# Tuning a nanobody against an Oleiphilus DUF3081 protein

The target is a DUF3081 domain-containing protein from unclassified Oleiphilus.

Target sequence: MENRIEVRKLLLAAEKVRQHGEQKSGRYFYSGLTLEMSFDGYTFVLSTPKASISVFFHNKFQANYRNNIELEELYDLACKIAKTDAA

Starting nanobody, with both chains numbered sequentially: DVQLVESGGGVVQPGGSLRLSCVASGYSISDFVMGWYRQAPGKEREKVAHIAKFDITGYADSAKGRFTISRDESKNTVYLQMNSLRPEDTAAYYCRAEGFFSPDSYWGQGTLVTVSS

Structure prediction before any mutation:
């Protein structure tokens, strides 16, 4: 599962969440996806209640999940949001 | 590969201002975290400012409130506006591009800033 994750798609999803999401306590929430950006802008975290993906500099990431289904749900949601034209 | 060319350095009196420019070629600056670093004689190179994803900026304590990093993607250029310059700001200033989607990092050749009476 992790071999299919594309950091560029995660960044696109994060941009949509920041653009359209509700901001609460330094986090952005949109359509079930939560975005947290580092203070310096080098990293960000996308999460659902069940899984998270921390995106690092140099096309790297670290996923935290119990099983592949939870990671797939997060990534599929991110890809859906990345394609959203929520004007 | 990314090529970075800095300009705008020079000699200025204390309290003066300079605007540094860094023109990138080869790749879009939007794929990088862009930064300004400086190295004074006898000192180690240090970060001054960066502009990262989501236009999030960061500054060294010595630069806060006086320097502003910005970028113009249409010109593929990063700027450092330096105000209220002090003699301790005298250094060679270097532009850096750090790849977000690759491990590559690139440096410009530097531009000299001298702040003296």
């Amino acid at each position: 599962m992790e071999n299919r994750i594309e950091v560029r798609k995660l960044l696109l999803a994060a941009e949509k969440v920041r653009q359209h999401g509700e901001q609460k306590s330094g986090r952005y929430f949109y359509s079930g996806l939560t975005l947290e950006m580092s203070f310096d802008g080098y990293t960000f975290v996308l999460s659902t209640p069940k899984a998270s993906i921390s995106v690092f500099f140099h096309n790297k990431f670290q996923a935290n999940y119990r099983n592949n289904i939870e990671l797939e749900e997060l990534y599929d949601l991110a890809c859906k949001i990345a394609k959203t034209d929520a004007a | 590969d990314v090529q970075l060319v800095e300009s705008g350095g020079g000699v200025v009196q204390p309290g003066g201002s300079l605007r540094l420019s860094c023109v990138a070629s080869g790749y879009s600056i939007s794929d990088f975290v862009m930064g300004w670093y400086r190295q004074a004689p006898g000192k180690e190179r240090e970060k001054v400012a960066h502009i990262a994803k989501f236009d999030i900026t960061g500054y060294a304590d010595s630069a806060k409130g006086r320097f502003t990093i910005s970028r113009d993607e249409s010109k593929n250029t990063v700027y450092l506006q330096m105000n209220s310059l002090r003699p301790e700001d005298t250094a060679a200033y270097y532009c850096r591009a750090e790849g977000f989607f690759s491990p590559d990092s690139y440096w410009g050749q530097g531009t000299l800033v001298t702040v003296s009476s």

Every structure and binding outcome here is computed, and none is measured.

## Step 1

Swapping in p.Phe54Tyr and p.Gly99Trp is predicted to weaken the nanobody's binding, so the starting design remains the incumbent. Its Phe54, in CDR2, nestles among target Leu11, Ala14, Glu15, Arg18, Met37 and Phe44, while the Gly99 backbone in CDR3 hydrogen-bonds to target His58. The variant cannot be placed reliably. Either a partly buried hydroxyl or a bulky indole could be responsible.

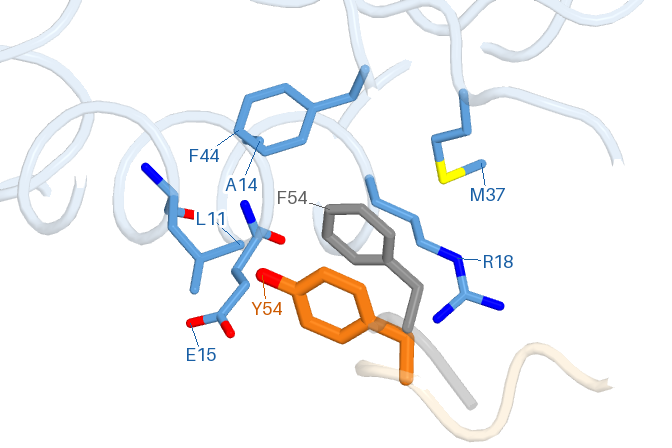
Binder p.Phe54Tyr overlaid on the incumbent's pose, with the old side chain gray, the new one orange and target residues, including Leu11, Met37 and Phe44, blue. Only one of the repeated predictions is pictured each time, with dashes for its possible hydrogen bonds; the text counts only contacts that most of the models share.

## Step 2

As a result of p.Asp31Gly, p.Ala52Ile and p.Lys53Leu, predicted affinity decreases. The incumbent's Asp31, in CDR1, forms a salt bridge with target Arg8, and its Ala52 and Lys53 rest against target Gly41 and Leu11, respectively. No convincing pose emerges, but glycine cannot supply the charge, and isoleucine may crowd the target's backbone.

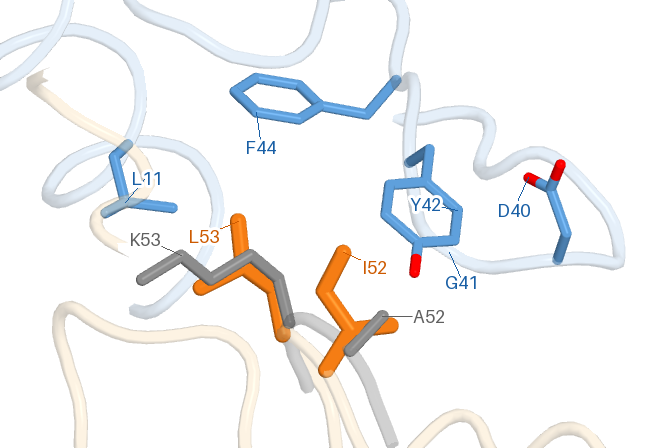
Binder p.Ala52Ile and p.Lys53Leu beside target Leu11, Gly41 and Tyr42.

## Step 3

If you make p.Phe54Asp, p.Gly99Gln and p.Pro103Arg, modelled binding goes down. The incumbent's Pro103 only grazes target His58, whereas its Phe54 fills a largely nonpolar site. Stripping water from a carboxylate there should be costly, though three simultaneous swaps and an uncertain pose leave the cause open.

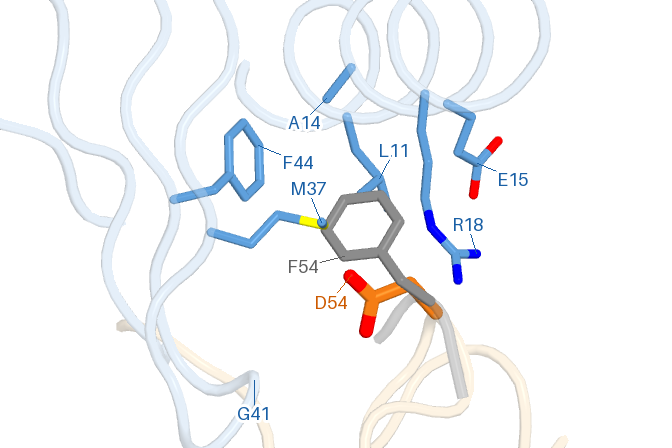
Binder p.Phe54Asp overlaid on the incumbent's pose, among target Leu11, Glu15, Met37 and Phe44.

## Step 4

Swapping in p.Ile56Phe leaves a weaker predicted binder. The incumbent's Ile56, in CDR2, lies against target Met37, Asp40 and Gly41, where a strand runs into a loop. Phenylalanine is also hydrophobic, yet the model no longer settles on a pose, suggesting that the ring is too large or poorly shaped for this spot.

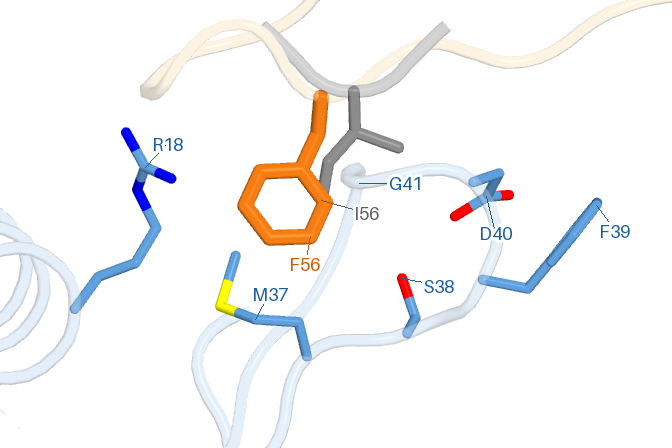
Binder p.Ile56Phe near target Met37, Asp40 and Gly41.

## Step 5

With p.His50Arg, p.Phe100Thr and p.Phe101Leu, computed affinity decreases. The incumbent's His50 hydrogen-bonds to the backbone of target Asp40 and leans on target Tyr42. In CDR3, its Phe100 covers target Val55 and Phe57 while pairing backbone to backbone with target His58 and Asn59, and its Phe101 meets target Val7, Arg8 and Leu11. Without a dependable pose, the loss cannot be pinned on any one swap.

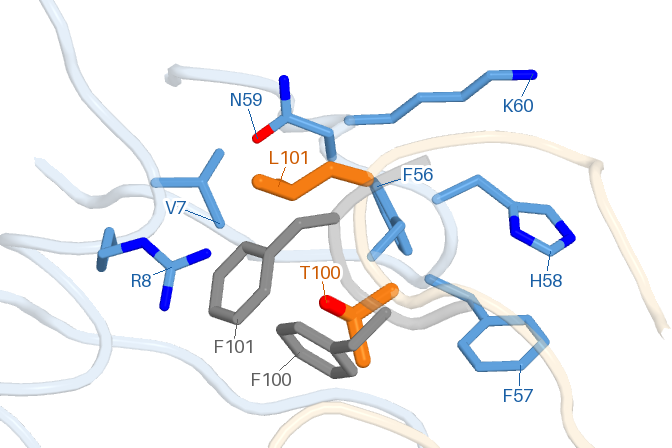
Binder p.Phe100Thr and p.Phe101Leu overlaid on the incumbent's pose, with target Val7, Arg8, Phe57 and His58.

## Step 6

Make p.Ala52Arg and p.Glu98Gly, and predicted binding goes down. A long cation replaces the methyl facing target Gly41, and CDR3 loses the side chain that hydrogen-bonds to target Tyr42 and touches target Phe57. The variant's placement is unresolved, and both crowding and lost packing are plausible.

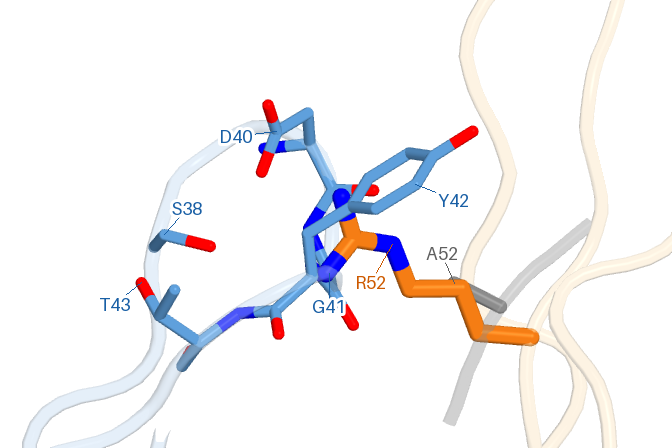
Binder p.Ala52Arg overlaid on the incumbent's pose, by target Asp40, Gly41 and Tyr42.

## Step 7

Swapping in p.Asp31Ser and p.Ser102Asp is expected to weaken binding. Serine cannot keep the salt bridge to target Arg8. Binder Ser102 bonds to target His58 through its backbone, which aspartate could do in principle, so the missing charge pair is the simpler suspect. There is no trustworthy pose to confirm it.

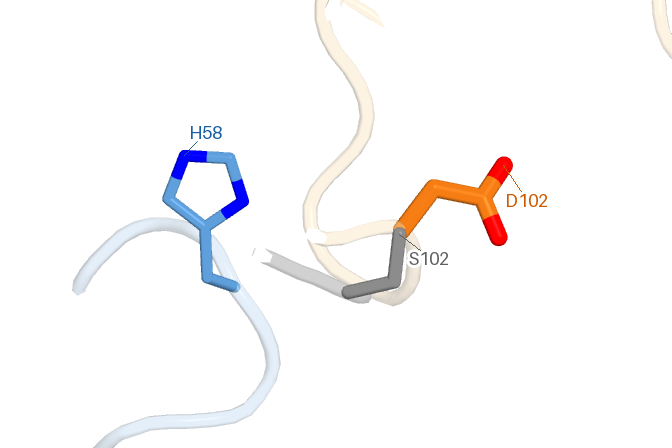
Binder p.Ser102Asp beside target His58.

## Step 8

After p.Lys53Arg and p.Phe101Ile, predicted affinity holds about level. Binder Arg53 still touches target Leu11 and adds a salt bridge to target Glu15, while binder Ile101 keeps target Val7 and Arg8 but leaves Leu11.

The neighbours adjust too. Binder Phe100 picks up target Leu11, Tyr42 and Thr43, binder Phe54 slips off target Leu11 and Ala14, and binder Glu98 loses its hydrogen bond to target Tyr42. Gains and losses seem to cancel, and neither swap is kept.

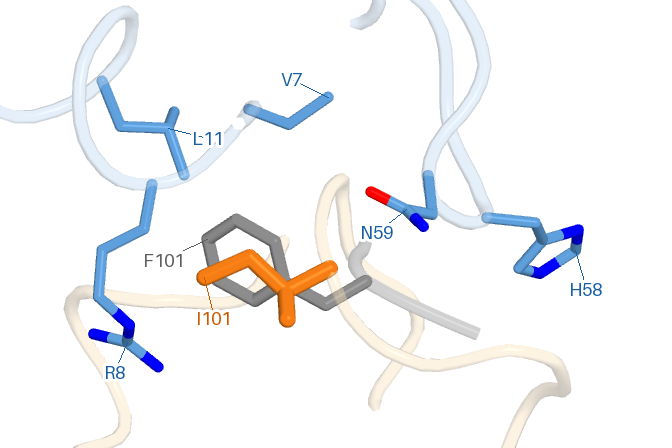
Binder p.Phe101Ile with target Val7, Arg8 and Leu11.

## Step 9

If you make p.Glu98Ile and p.Phe100Met, modelled binding goes down. Both original side chains press against target Phe57, and the variant finds no well-defined position. The replacements are hydrophobic, so greasiness alone appears insufficient. Flexible methionine may be a poor substitute for a flat ring, or branched isoleucine may fit badly.

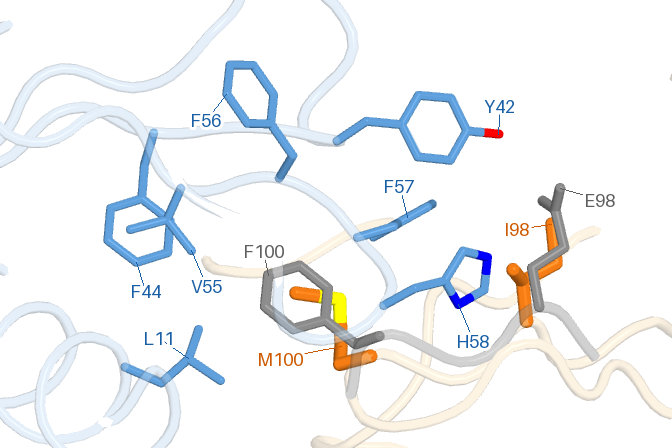
Binder p.Glu98Ile and p.Phe100Met near target Tyr42, Val55 and Phe57.

## Step 10

Swapping in p.Ala52Thr and p.Gly99Phe gives a weaker predicted binder. Both swaps enlarge small residues that approach the target closely, at its Gly41 and His58, respectively. Added bulk could hold the surfaces apart, although the modelled complex is too uncertain to show this.

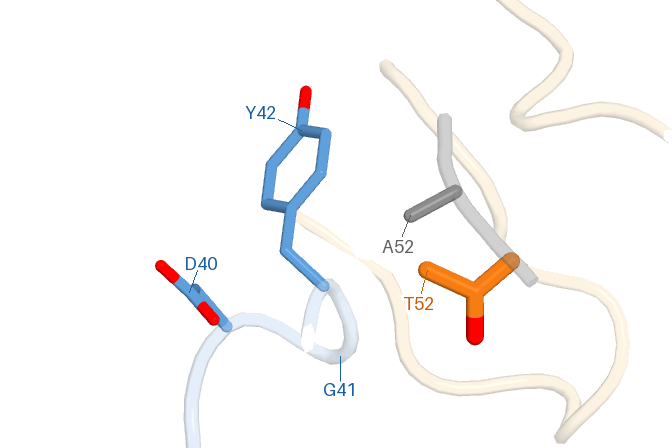
Binder p.Ala52Thr facing target Asp40, Gly41 and Tyr42.

## Step 11

As a result of p.Ile56Leu and p.Ser102Pro, computed affinity decreases. Leucine moves the branch point of the side chain lying on target Met37, Asp40 and Gly41. Proline removes an amide hydrogen and constrains the backbone where the binder bonds to target His58. Either might explain why no secure pose remains.

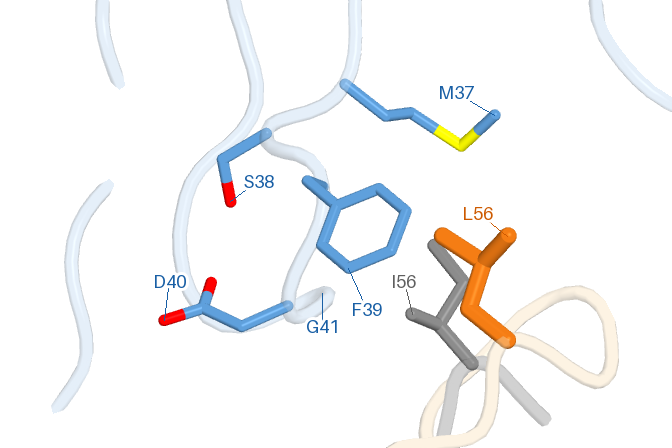
Binder p.Ile56Leu alongside target Met37, Asp40 and Gly41.

## Step 12

Make p.Glu98Ala, p.Gly99Asn and p.Pro103Arg, and expected binding goes down. These CDR3 positions face target Tyr42, Phe57 and His58 in the incumbent. Alanine has less reach than glutamate, and replacing glycine may restrict the loop, but the variant's docking is too doubtful to distinguish these effects.

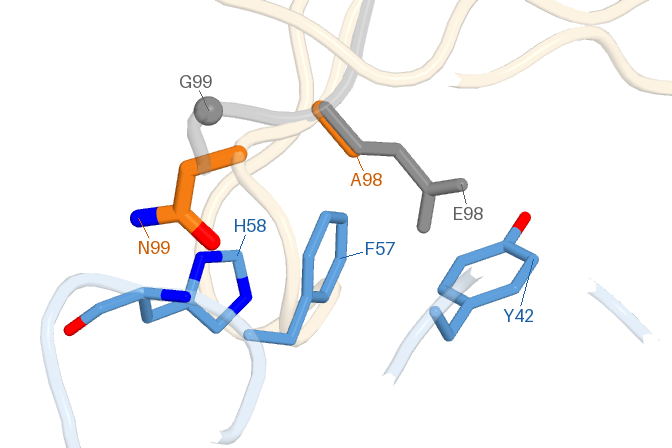
Binder p.Glu98Ala and p.Gly99Asn overlaid on the incumbent's pose, with target Tyr42, Phe57 and His58.

## Step 13

Swapping in p.Ala52Val alone is predicted to weaken binding. Merely adding two methyl groups opposite target Gly41 costs the model its reliable pose. Glycine lets a partner come right up to the backbone, so the likely reading is a gap with room for little beyond alanine. That also fits the isoleucine, arginine and threonine variants.

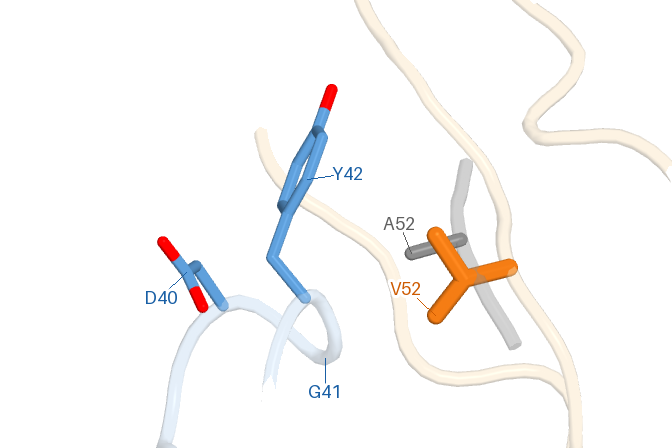
Binder p.Ala52Val opposite target Asp40, Gly41 and Tyr42.

## Step 14

With p.Ala52Ser and p.Gly99Ile, predicted affinity decreases. Serine brings a hydroxyl to the apparently snug contact with target Gly41, and isoleucine restricts the backbone that bonds to target His58. The pose is again unsettled, so we cannot tell whether serine alone would be tolerated.

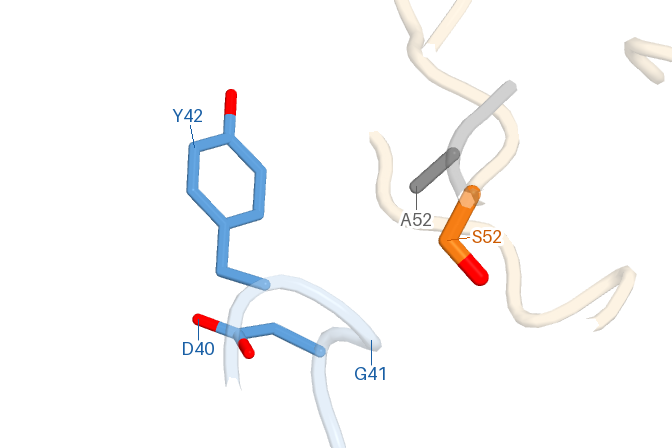
Binder p.Ala52Ser next to target Asp40, Gly41 and Tyr42.

## Step 15

If you make p.Glu98Trp, p.Pro103Thr and p.Asp104Ser, computed binding goes down, and the starting design is still the incumbent. Its Pro103 is peripheral and its Asp104 has no lasting target contact. Suspicion therefore falls on replacing the glutamate beside target Tyr42 and Phe57, though no credible pose rules out an effect on loop shape.

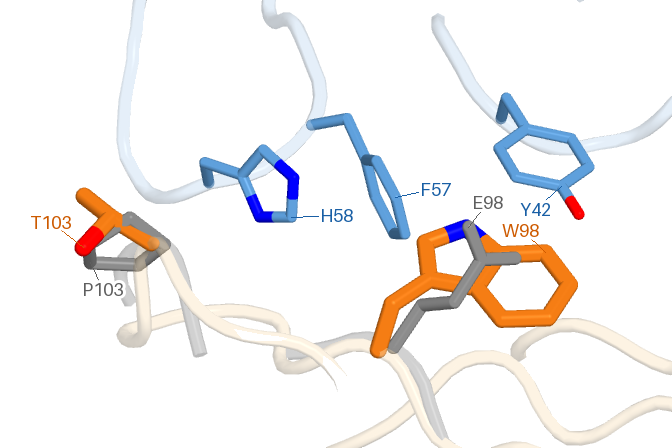
Binder p.Glu98Trp and p.Pro103Thr overlaid on the incumbent's pose, near target Tyr42, Phe57 and His58.

## Step 16

Swapping in p.Asp31Glu, p.Lys53Val and p.Phe101Leu gives a stronger predicted binder, which becomes the incumbent. All three positions face the same target helix. Binder Glu31 keeps the salt bridge to target Arg8 with a longer reach, and binder Val53 offers target Leu11 a compact nonpolar partner. Binder Leu101 retains target Val7 and Arg8 but releases Leu11.

Binder Glu98 also loses its hydrogen bond to target Tyr42, which therefore looks dispensable. No new contact explains the gain. A better fit along the helix is possible, but no single swap can take the credit.

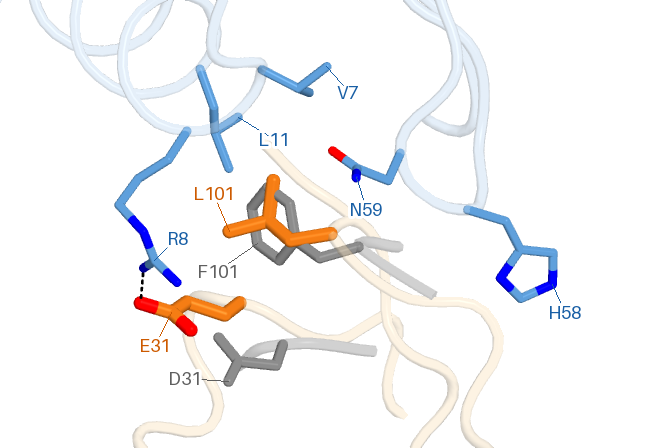
Binder p.Asp31Glu and p.Phe101Leu with target Val7, Arg8 and Leu11.

## Step 17

As a result of p.Phe54Leu and p.Ile56Val, predicted affinity increases, and both swaps are carried forward. Binder Leu54 keeps target Ala14, Glu15, Met37 and Phe44 and gives up the ring's packing against Leu11 and Arg18. It also reaches target Leu35 and makes a backbone hydrogen bond to target Arg18. Binder Val56 preserves the contacts with target Met37, Asp40 and Gly41. Together, the smaller side chains may let CDR2 seat more comfortably between helix and strands.

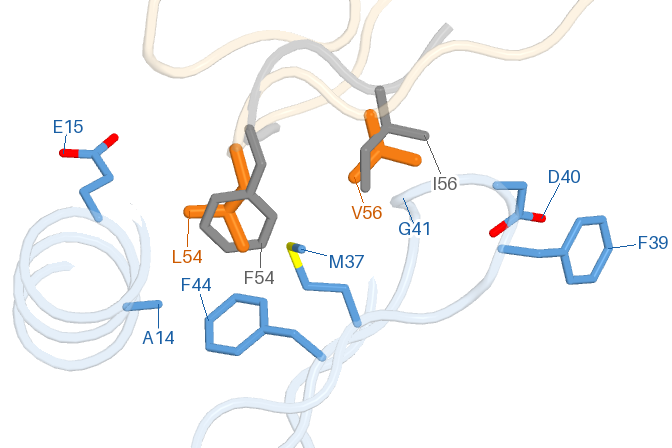
Binder p.Phe54Leu and p.Ile56Val among target Ala14, Met37, Gly41 and Phe44.

## Step 18

Make p.Val53Leu, and modelled binding goes down sharply, so valine stays. Both side chains touch target Leu11, but with leucine here, the neighbouring binder Leu54 loses target Phe44. Length alone is an unlikely cause, since lysine and arginine were accommodated in earlier designs. Leucine's branching, farther out than valine's, may nudge CDR2 out of its seat.

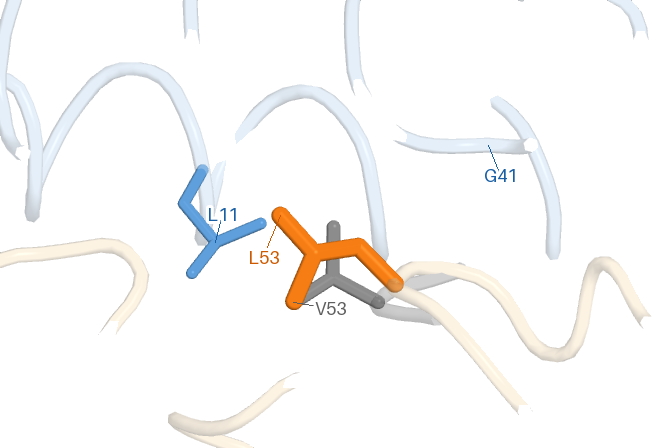
Binder p.Val53Leu beside target Leu11 and Gly41.

## Step 19

Swapping in p.Pro103Asp is predicted to strengthen binding, and the variant becomes the incumbent. Aspartate, like proline, only brushes target His58, so direct contacts do not explain the gain. A freer CDR3 backbone or the added negative charge might contribute.

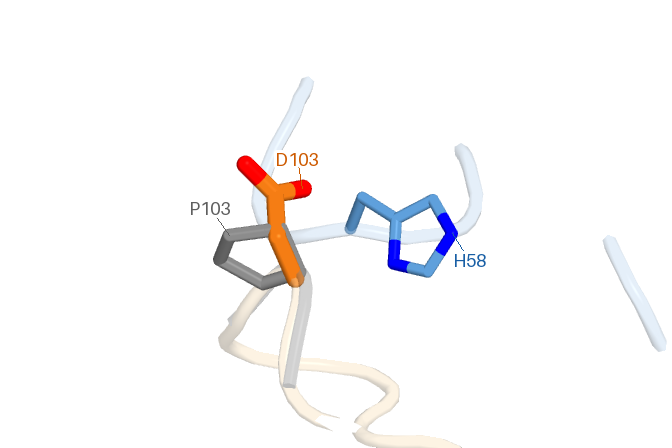
Binder p.Pro103Asp near target His58.

## What this target wants from a binder

The best design comes from step 19 and carries p.Asp31Glu, p.Lys53Val, p.Phe54Leu, p.Ile56Val, p.Phe101Leu and p.Pro103Asp. It is predicted to bind far better than the start, with moderate confidence in the modelled interface.

Final sequence: DVQLVESGGGVVQPGGSLRLSCVASGYSISEFVMGWYRQAPGKEREKVAHIAVLDVTGYADSAKGRFTISRDESKNTVYLQMNSLRPEDTAAYYCRAEGFLSDDSYWGQGTLVTVSS

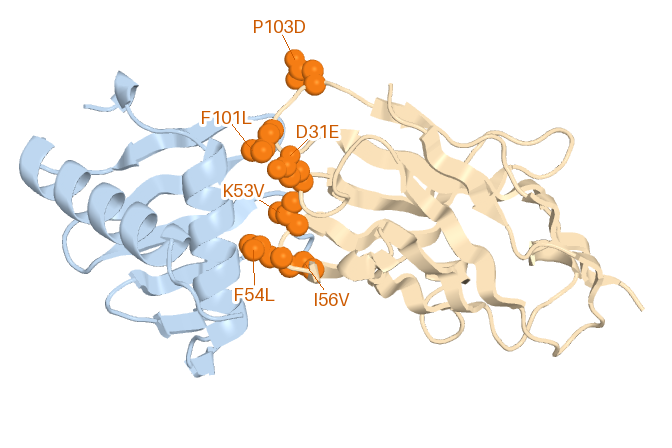
The whole final complex, with the target pale blue, the binder pale orange and side chains that differ from the start as orange spheres.

The predictions favor compact aliphatic side chains in CDR2. Binder Ala52 sits against target Gly41, Val53 against target Leu11, Leu54 in the hollow around target Leu35, Met37 and Phe44, and Val56 along the adjoining loop. Polar contacts surround this patch: binder Glu31 and Asp55 pair with target Arg8 and Arg18, while binder Lys47 and His50 hydrogen-bond to target Tyr42 and the Asp40 backbone, respectively.

In CDR3, they favor keeping the aromatic Phe100, which ends up against target Phe44, Val55, Phe56 and Phe57, with the hydrophobic Leu101 on the target's helix and aspartate at binder position 103. The backbone of binder Gly99, Phe100 and Ser102 should stay free to bond with the target's His58 loop. Binder Glu98 and Gly99 are best left alone, since every variant replacing either fares worse, although always alongside other swaps.

The clearest things to avoid in the binder, each tested alone, are valine at 52, leucine at 53 and phenylalanine at 56. Combined swaps also argue, less firmly, against polar groups at 54 and against losing the acid at 31. Overall, the predictions favor a closely fitted nonpolar surface with acidic partners for the target's arginines, and they give no reward for extra bulk in CDR2.